# Designing a minibinder against RuvA

The target is the Holliday junction branch migration complex subunit RuvA from Malacoplasma penetrans.

Target sequence: MIEYIIGKISYKNNNYLILENNFKGYKLFMSDPNIFEENSSAKIFVYTKIFQNNKNNFLFEYYGFKTLREKIFFENLLTVNGIGPKTSLTILRNDLNLLKELIRNEDIESLSVLEGFTNKTALSIVSALSYKLKNERISEYNNDVNHSSINQQSNSYNPVPDLVSALKALGYKKNMIEKAINLLIPQLSNVSEDQISDLISQAIKIISDEAVTNKTTVS

Starting minibinder sequence: SRELRDGFIKRINILFGLMEDNLVEFLGSGDFSPESVKDFERSQQQHVDLMKKLYKRYKERVQ

Here is the predicted structure of the unmutated complex.
């Protein structure tokens, strides 16, 4: 299985580019091939689709991505009923962080005006992926706070993902959530799931107290 | 109505926050190649374009 190809871009159009590697040209369908310069070198992550034509012959299509994050998101879109590779590439013409934030917020209205969406596909994607993307955001905060580069599959309960999710749902900004969690780090050891509501209340108080302190210090 | 206005303002504030986060990430990346600059500019423009579309829908609703 090909995960990525490093090569020179020998041709591009609006739908695909050809990446030359080891005297072979790979046709890679991409969301926006035009961001690449012809004759430049690139590392392109690859998803291989295998399917049958009308004569039951197996065909291969290669899909290319600038980043691994885009490839993983494409794969997530393919798990959504009614969402195929071409629709997924059209959706990926939109900024990835914008897409993820709108899906996490379940903002069907904003999604429905973006390229590649209808109201129906926005509902399907939110229904299938909003929870997964909320958990992904929590893992990002956990890695930043704990400086852990490895997803811990430990037996201990980590309250940070639940805490981040709750504070985000209450409308607090990323930097305020990070500050509150950093001040709570000493209290995050040996926490059970039963204690999560107390931690949420403490985090809200920290954010509220910091807002008051900043007003009196800054103004 | 007030509900429509408050919903619109909330969405706009989220988009400005995303644009600020994108700027901070771009400046902190250390990657200022032409490809990365083009990518950053496209991303910022997509947020602006979404704001314009949301404003148009808001105006149509409040009439």

All structures and binding effects described here are computed, and none has been measured.

## The central faces of the two helices

Step 1 makes the substitution Q46M in the binder's helix 2, where Gln46 hydrogen-bonds to the backbone of target Arg93 and Asp95 and rests against Asn94. The prediction is a regression from the starting design, which remains the current lead. The variant cannot be placed reliably on the target. Methionine cannot replace the amide's hydrogen bonds, which may matter in this version of the binder.

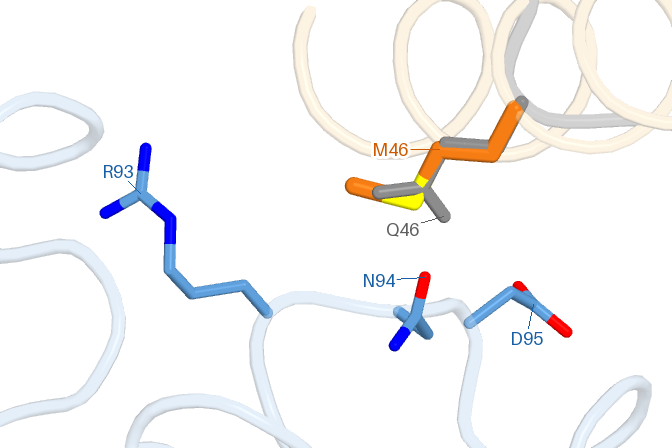
Q46M beside target Arg93, Asn94 and Asp95, with the old side chain in gray, the new one in orange and target residues in blue. Throughout, dashed lines are the polar contacts of just the one model drawn; some don't hold up in repeat predictions, and the text doesn't count them.

Step 2 tries I14F in helix 1, where Ile14 only grazes target Glu101 and Asn105. Predicted binding is better than that of the current lead, so Phe14 is carried forward. The ring lies against target Asn105, probably spanning a gap that isoleucine leaves open. The binder also shifts: its Glu35 gains a salt bridge to target Lys66, while its Leu18, Arg42 and His47 lose contact with target Leu98, Asp32 and Asp95, respectively.

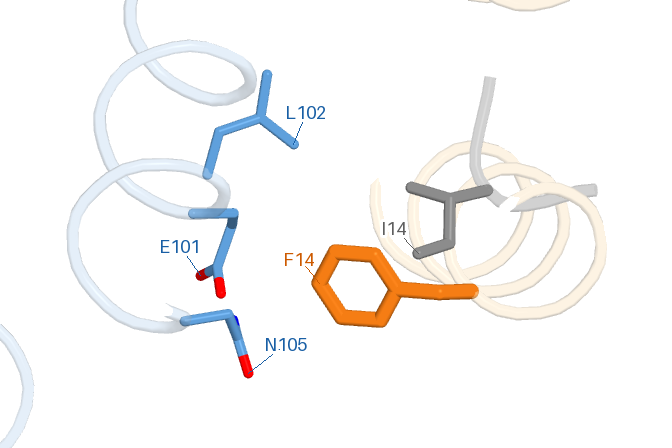
I14F with target Glu101, Leu102 and Asn105.

Step 3 is H47I, replacing a helix 2 histidine that sits against target Leu98. This likely makes the binder much looser than the current lead, and it is dropped. No dependable bound structure emerges. Although a neighboring leucine might seem to invite a hydrophobic partner, target Asp95 is also close and may disfavor a wholly nonpolar side chain.

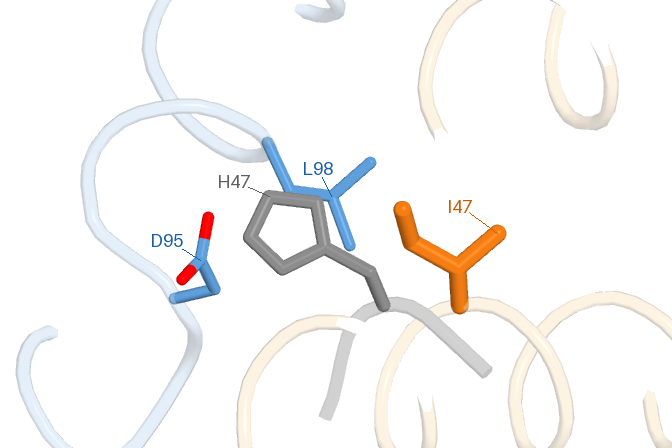
H47I with target Asp95 and Leu98.

Step 4 combines E35R and H47L in helix 2. Binder Glu35 forms a salt bridge with target Lys66, and His47 still touches target Leu98. The variant is predicted to be a far worse binder than the current lead, and its placement is uncertain. Arginine could repel target Lys66, while leucine again removes polarity near target Asp95. Either or both could be responsible.

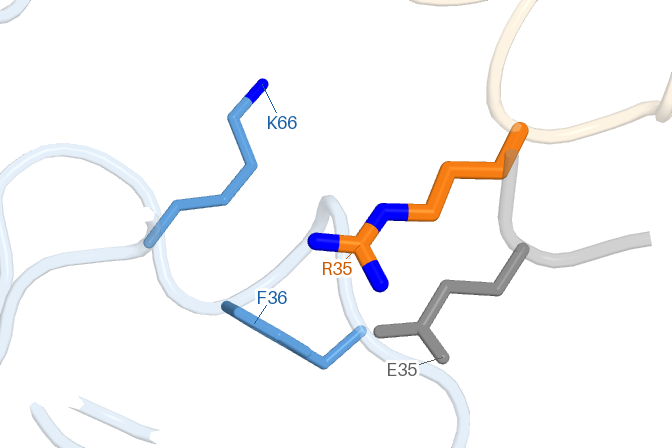
E35R with target Phe36 and Lys66.

Step 5 pairs F14L with L15V in helix 1. Binder Phe14 contacts target Asn105, whereas Leu15 just brushes target Leu98 and Leu102. The computed result is a large regression from the current lead. Leu14 only skims target Glu101, Leu102 and Asn105, and Val15 makes no lasting contact. New packing of binder His47 on target Asp95, and of binder Arg57 on target Glu109, does not compensate. Both replacements are smaller, so this face may be left underfilled.

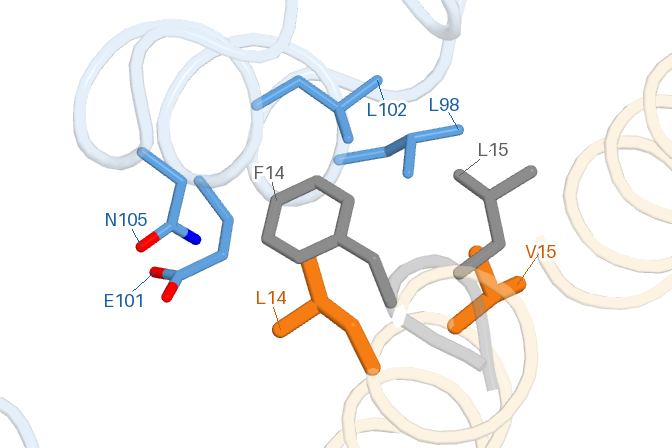
F14L and L15V with target Leu98, Glu101, Leu102 and Asn105.

Step 6 introduces E20V and S43E. Glu20 in helix 1 has no consistent target contact, while Ser43 in helix 2 hydrogen-bonds to target Asp95. Binding is expected to be far worse than that of the current lead, and the model finds no trustworthy arrangement. Putting a carboxylate beside an aspartate is a plausible cause, although E20V may contribute too.

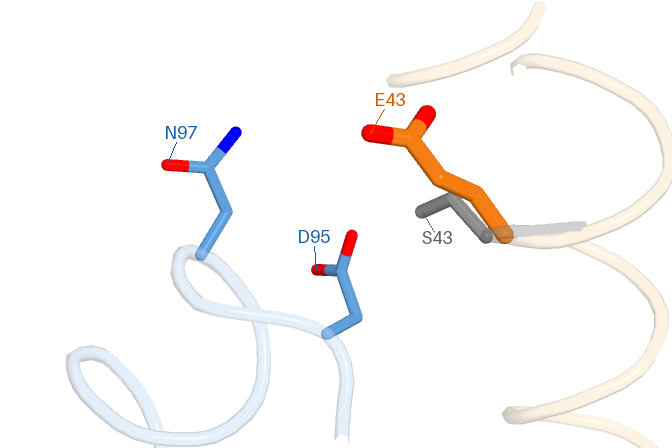
S43E with target Asp95 and Asn97.

## The Asp95 patch and positions away from the interface

Step 7 makes Q46M together with K52E, both in helix 2. Binder Gln46 hydrogen-bonds to the backbone of target Arg93 and Asp95 and lies against Asn94 and Asp95; binder Lys52 has no regular partner on the target. The pair likely makes the binder tighter than the current lead, and both substitutions are kept.

Met46 retains the packing on target Asn94 and Asp95 without the hydrogen bonds, and Glu52 stays clear of the target. These contacts do not explain the gain. Q46M fares poorly in step 1, but that binder has neither Phe14 nor Glu52, so the methionine's effect may depend on its context, or the gain may come from the charge reversal.

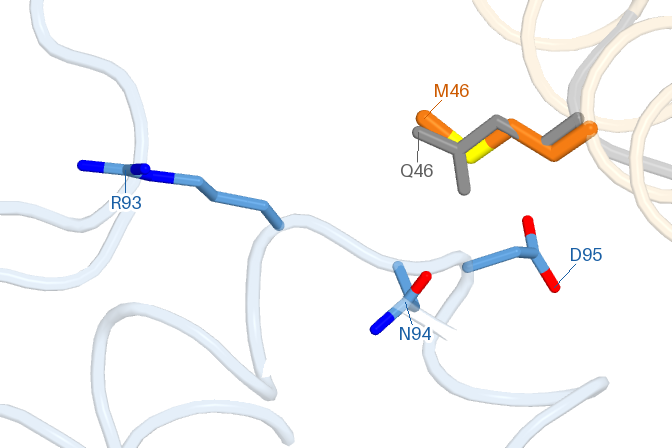
Q46M with target Arg93, Asn94 and Asp95.

Step 8 tests D6E early in helix 1, where Asp6 makes no sustained contact with the target. The variant is predicted to be about as good a binder as the current lead, which stays unchanged. Glu6 makes no sustained contact either, so keeping the charge and adding a little length probably alters little.

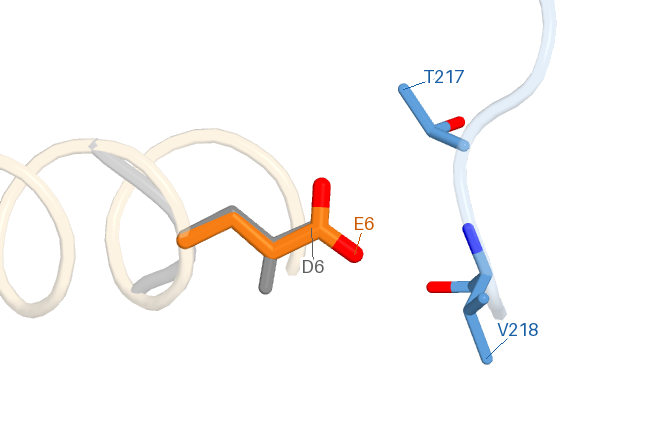
D6E with target Thr217 and Val218.

Step 9 joins R5E in helix 1 with H47K in helix 2. Binder Arg5 does not engage the target, and His47 rests on target Leu98. The prediction is an improvement on the current lead, and both substitutions go forward.

Glu5 remains unengaged, while Lys47 keeps the contact with target Leu98 and adds a salt bridge to Asp95. Lysine seems well suited here, with a hydrocarbon stem for the leucine and a positive tip for the aspartate. The binder also repositions, bringing its Leu23 against target Asn182 and its Phe26 against target Ile185, though its Glu20 now approaches the like-charged target Glu178. Neither substitution is tested alone, so the credit belongs to the pair.

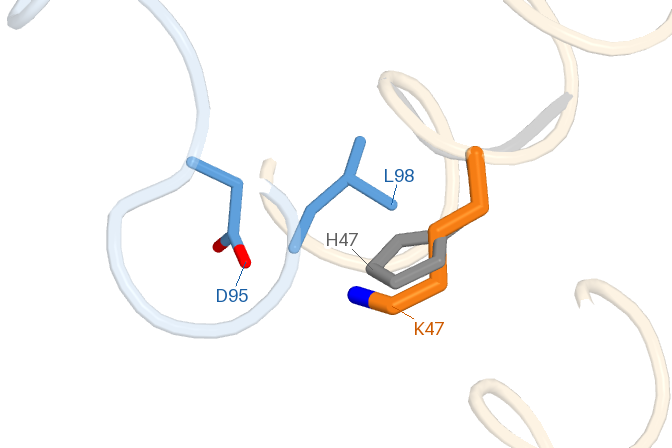
H47K with target Asp95 and Leu98.

## The loop region and the patch around Glu109

Step 10 applies G28Y and L54N. Gly28, near the end of helix 1, lightly touches target Asn158, and Leu54 in helix 2 packs against target Ser110 and Val113. Predicted binding is far worse than that of the current lead.

Tyr28 makes a backbone hydrogen bond to target Asn158 and lies against Val160 and Pro161. Asn54 hydrogen-bonds to target Ser110 but gives up the leucine's packing. Salt bridges from binder Arg11 to target Asp107 and from binder Arg42 to target Asp32 also disappear. The new contacts may simply be worth less than those lost, and the two substitutions cannot be separated.

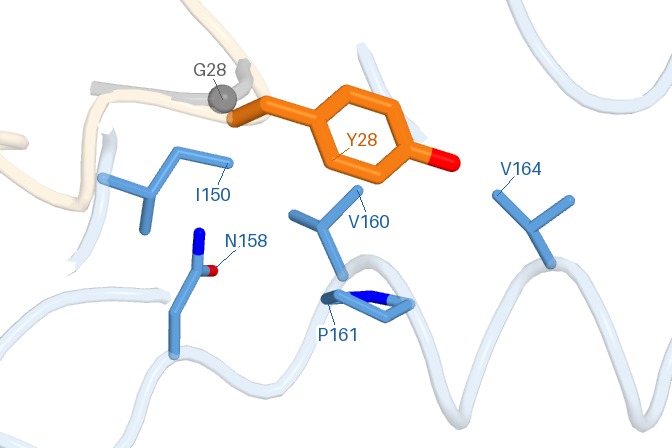
G28Y with target Ile150, Asn158, Val160, Pro161 and Val164.

Step 11 brings in R11H and K47L. Arg11 in helix 1 lies against target Asp107 and Glu109, forming a salt bridge with the former, while Lys47 in helix 2 pairs with target Asp95 and touches Leu98. The substitutions likely make the binder much looser than the current lead, and no convincing complex is modelled. Histidine is mostly neutral and leucine is uncharged, so both acidic sites probably lose their partners.

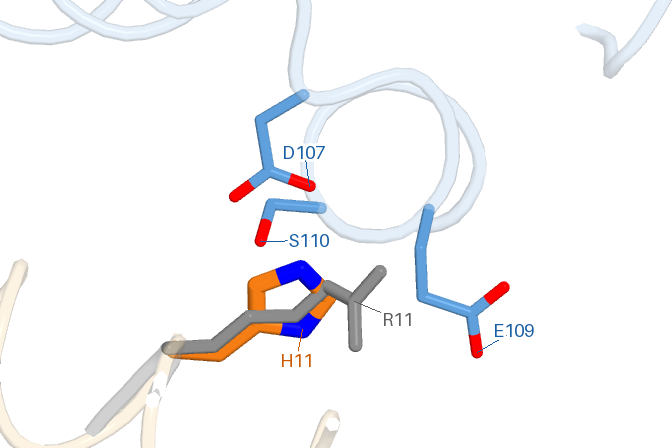
R11H with target Asp107, Glu109 and Ser110.

Step 12 couples R11K with F32M. Binder Arg11 has its salt bridge to target Asp107 and packs against Asp107 and Glu109. Phe32, in the binder's loop, nestles among target Asn158, Val160, Leu188 and Ser189, with a backbone hydrogen bond to Ser189. The variant is computed to be a far worse binder than the current lead.

Lys11 forms salt bridges with both target acids, but Met32 has no steady hold on the target. The binder moves, separating its Phe14, Glu20 and Leu23 from target Leu102, Glu178 and Asn182, respectively. Since position 11 keeps its charge pairing, the missing aromatic ring is the likelier cause, though this is not isolated.

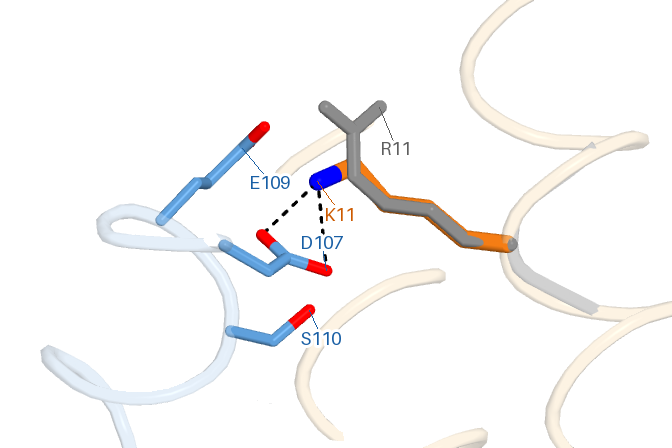
R11K with target Asp107, Glu109 and Ser110.

Step 13 makes F14T in helix 1, where Phe14 now covers target Glu101, Leu102 and Asn105. The prediction is a steep regression from the current lead. Thr14 hardly reaches target Glu101 and Asn105. Binder Leu18 regains contact with target Leu98, but binder Arg57 loses its salt bridge to target Glu109. Like isoleucine and leucine, threonine appears too small to fill this site.

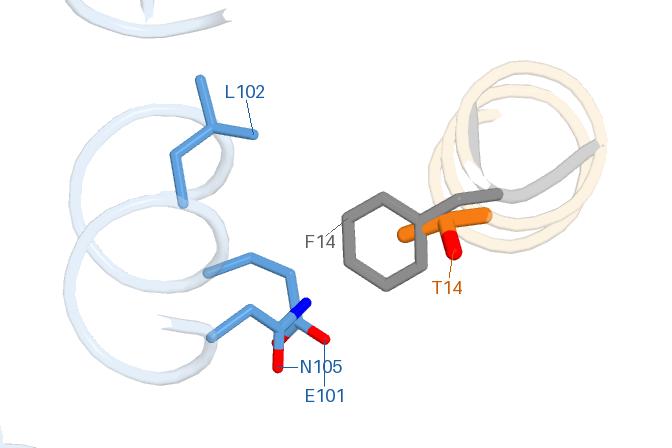
F14T with target Glu101, Leu102 and Asn105.

## The face toward Ile185 and the charges of helix 1

Step 14 tries F40L in helix 2, where Phe40 leans on target Ile185. Binding is expected to be far worse than that of the current lead. Leu40 falls out of contact and the binder shifts, moving its Glu20, Leu23 and Phe26 away from target Glu178, Asn182 and Ile185, respectively. The larger ring probably helps seat this whole face.

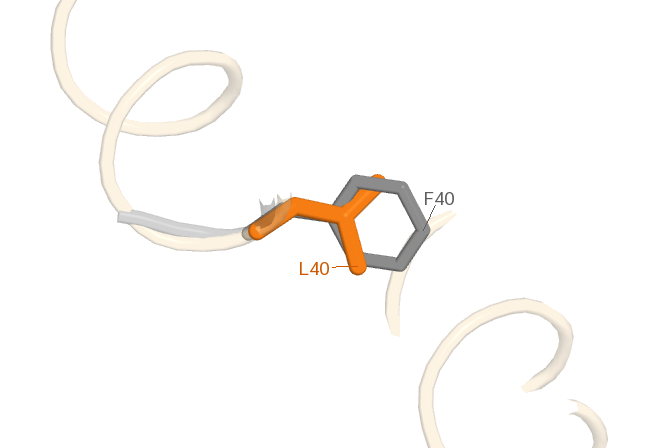
F40L, with no target residue close enough to be drawn.

Step 15 is G28T alone, at the helix 1 glycine that grazes target Asn158. This likely makes the binder much looser than the current lead. Thr28 finds no lasting partner, and the binder shifts, again pulling its Glu20, Leu23 and Phe26 from the target. Glycine may allow a backbone turn into the loop that other residues resist, an idea consistent with the tyrosine variant too.

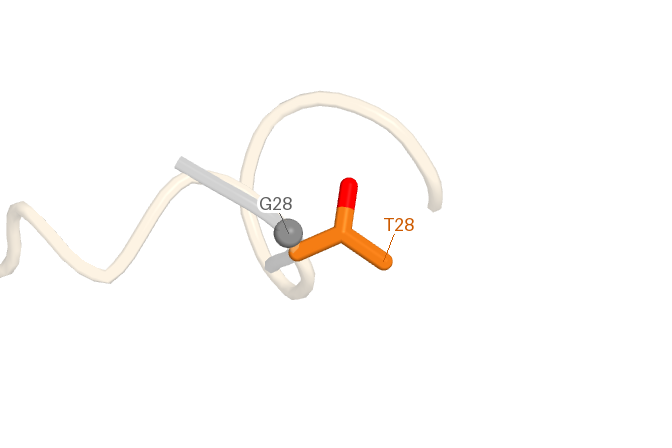
G28T, with no target residue close enough to be drawn.

Step 16 makes V24I in helix 1, where Val24 has only a faint contact with target Glu178. The variant is predicted to be a far worse binder than the current lead. Ile24 has no steady contact, and the binder is displaced. Its Leu23 and Phe26 leave target Asn182 and Ile185, and its Leu27 loses a backbone hydrogen bond to target Asn158. The contacts do not reveal why such a small addition moves so much.

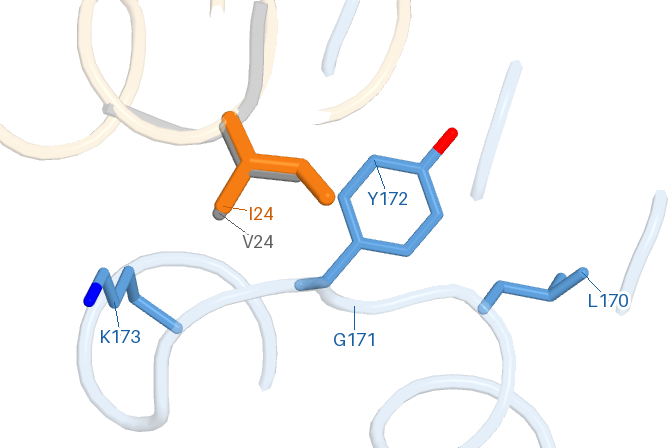
V24I with target Leu170, Gly171, Tyr172 and Lys173.

Step 17 combines R11N and E20H in helix 1. Binder Arg11 pairs with target Asp107 and touches Glu109, while binder Glu20 sits near the similarly charged target Glu178. The computed outcome is a large regression from the current lead, with no reliable placement on the target. Any relief of repulsion at position 20 may be outweighed by losing the positive charge at 11, but neither effect is seen separately.

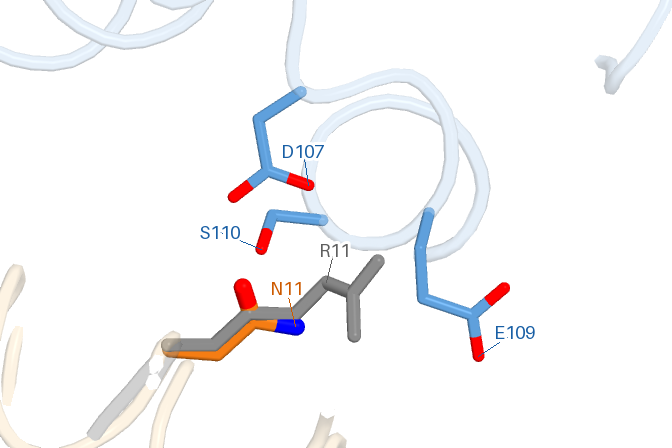
R11N with target Asp107, Glu109 and Ser110.

## The complete interface

The best design overall comes from step 9 and carries R5E, I14F, Q46M, H47K and K52E. It is predicted to bind far better than the starting design, with a confidently modelled interface.

Final minibinder sequence: SRELEDGFIKRINFLFGLMEDNLVEFLGSGDFSPESVKDFERSQQMKVDLMEKLYKRYKERVQ

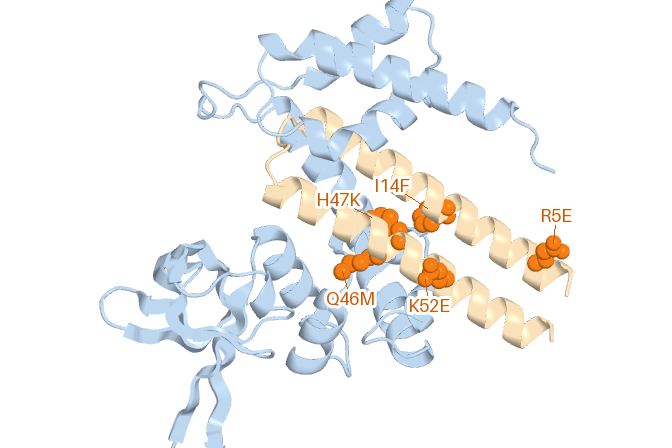
The whole final complex, with the target in pale blue, the binder in pale orange and side chains that differ from the start as orange spheres.

## What RuvA wants from a binder

The predictions favor positive side chains opposite the target's acids. Binder Arg11 meets target Asp107, Lys47 meets Asp95, Arg42 meets Asp32, and Arg57 and Arg61 meet Glu109. Around target Asp95, they also favor keeping the binder's small hydrogen-bonding Ser43, while Met46 appears acceptable only in some contexts.

They favor aromatic bulk at binder position 14, against target Glu101, Leu102 and Asn105, and at position 40, against target Ile185. The case for binder Phe32, near target Val160 and Leu188, is less direct. Binder Leu23, Phe26 and Leu27 extend the packing around target Asn182 and Ile185, while Leu50 and Leu54 cover target Leu98, Ser110, Val113 and Leu114.

The predictions argue against shrinking those phenylalanines or enlarging binder Gly28 or Val24, and against a purely hydrophobic residue at 47. On evidence from paired substitutions only, they also discourage a neutral residue at 11, an acid at 43 and a polar residue at 54.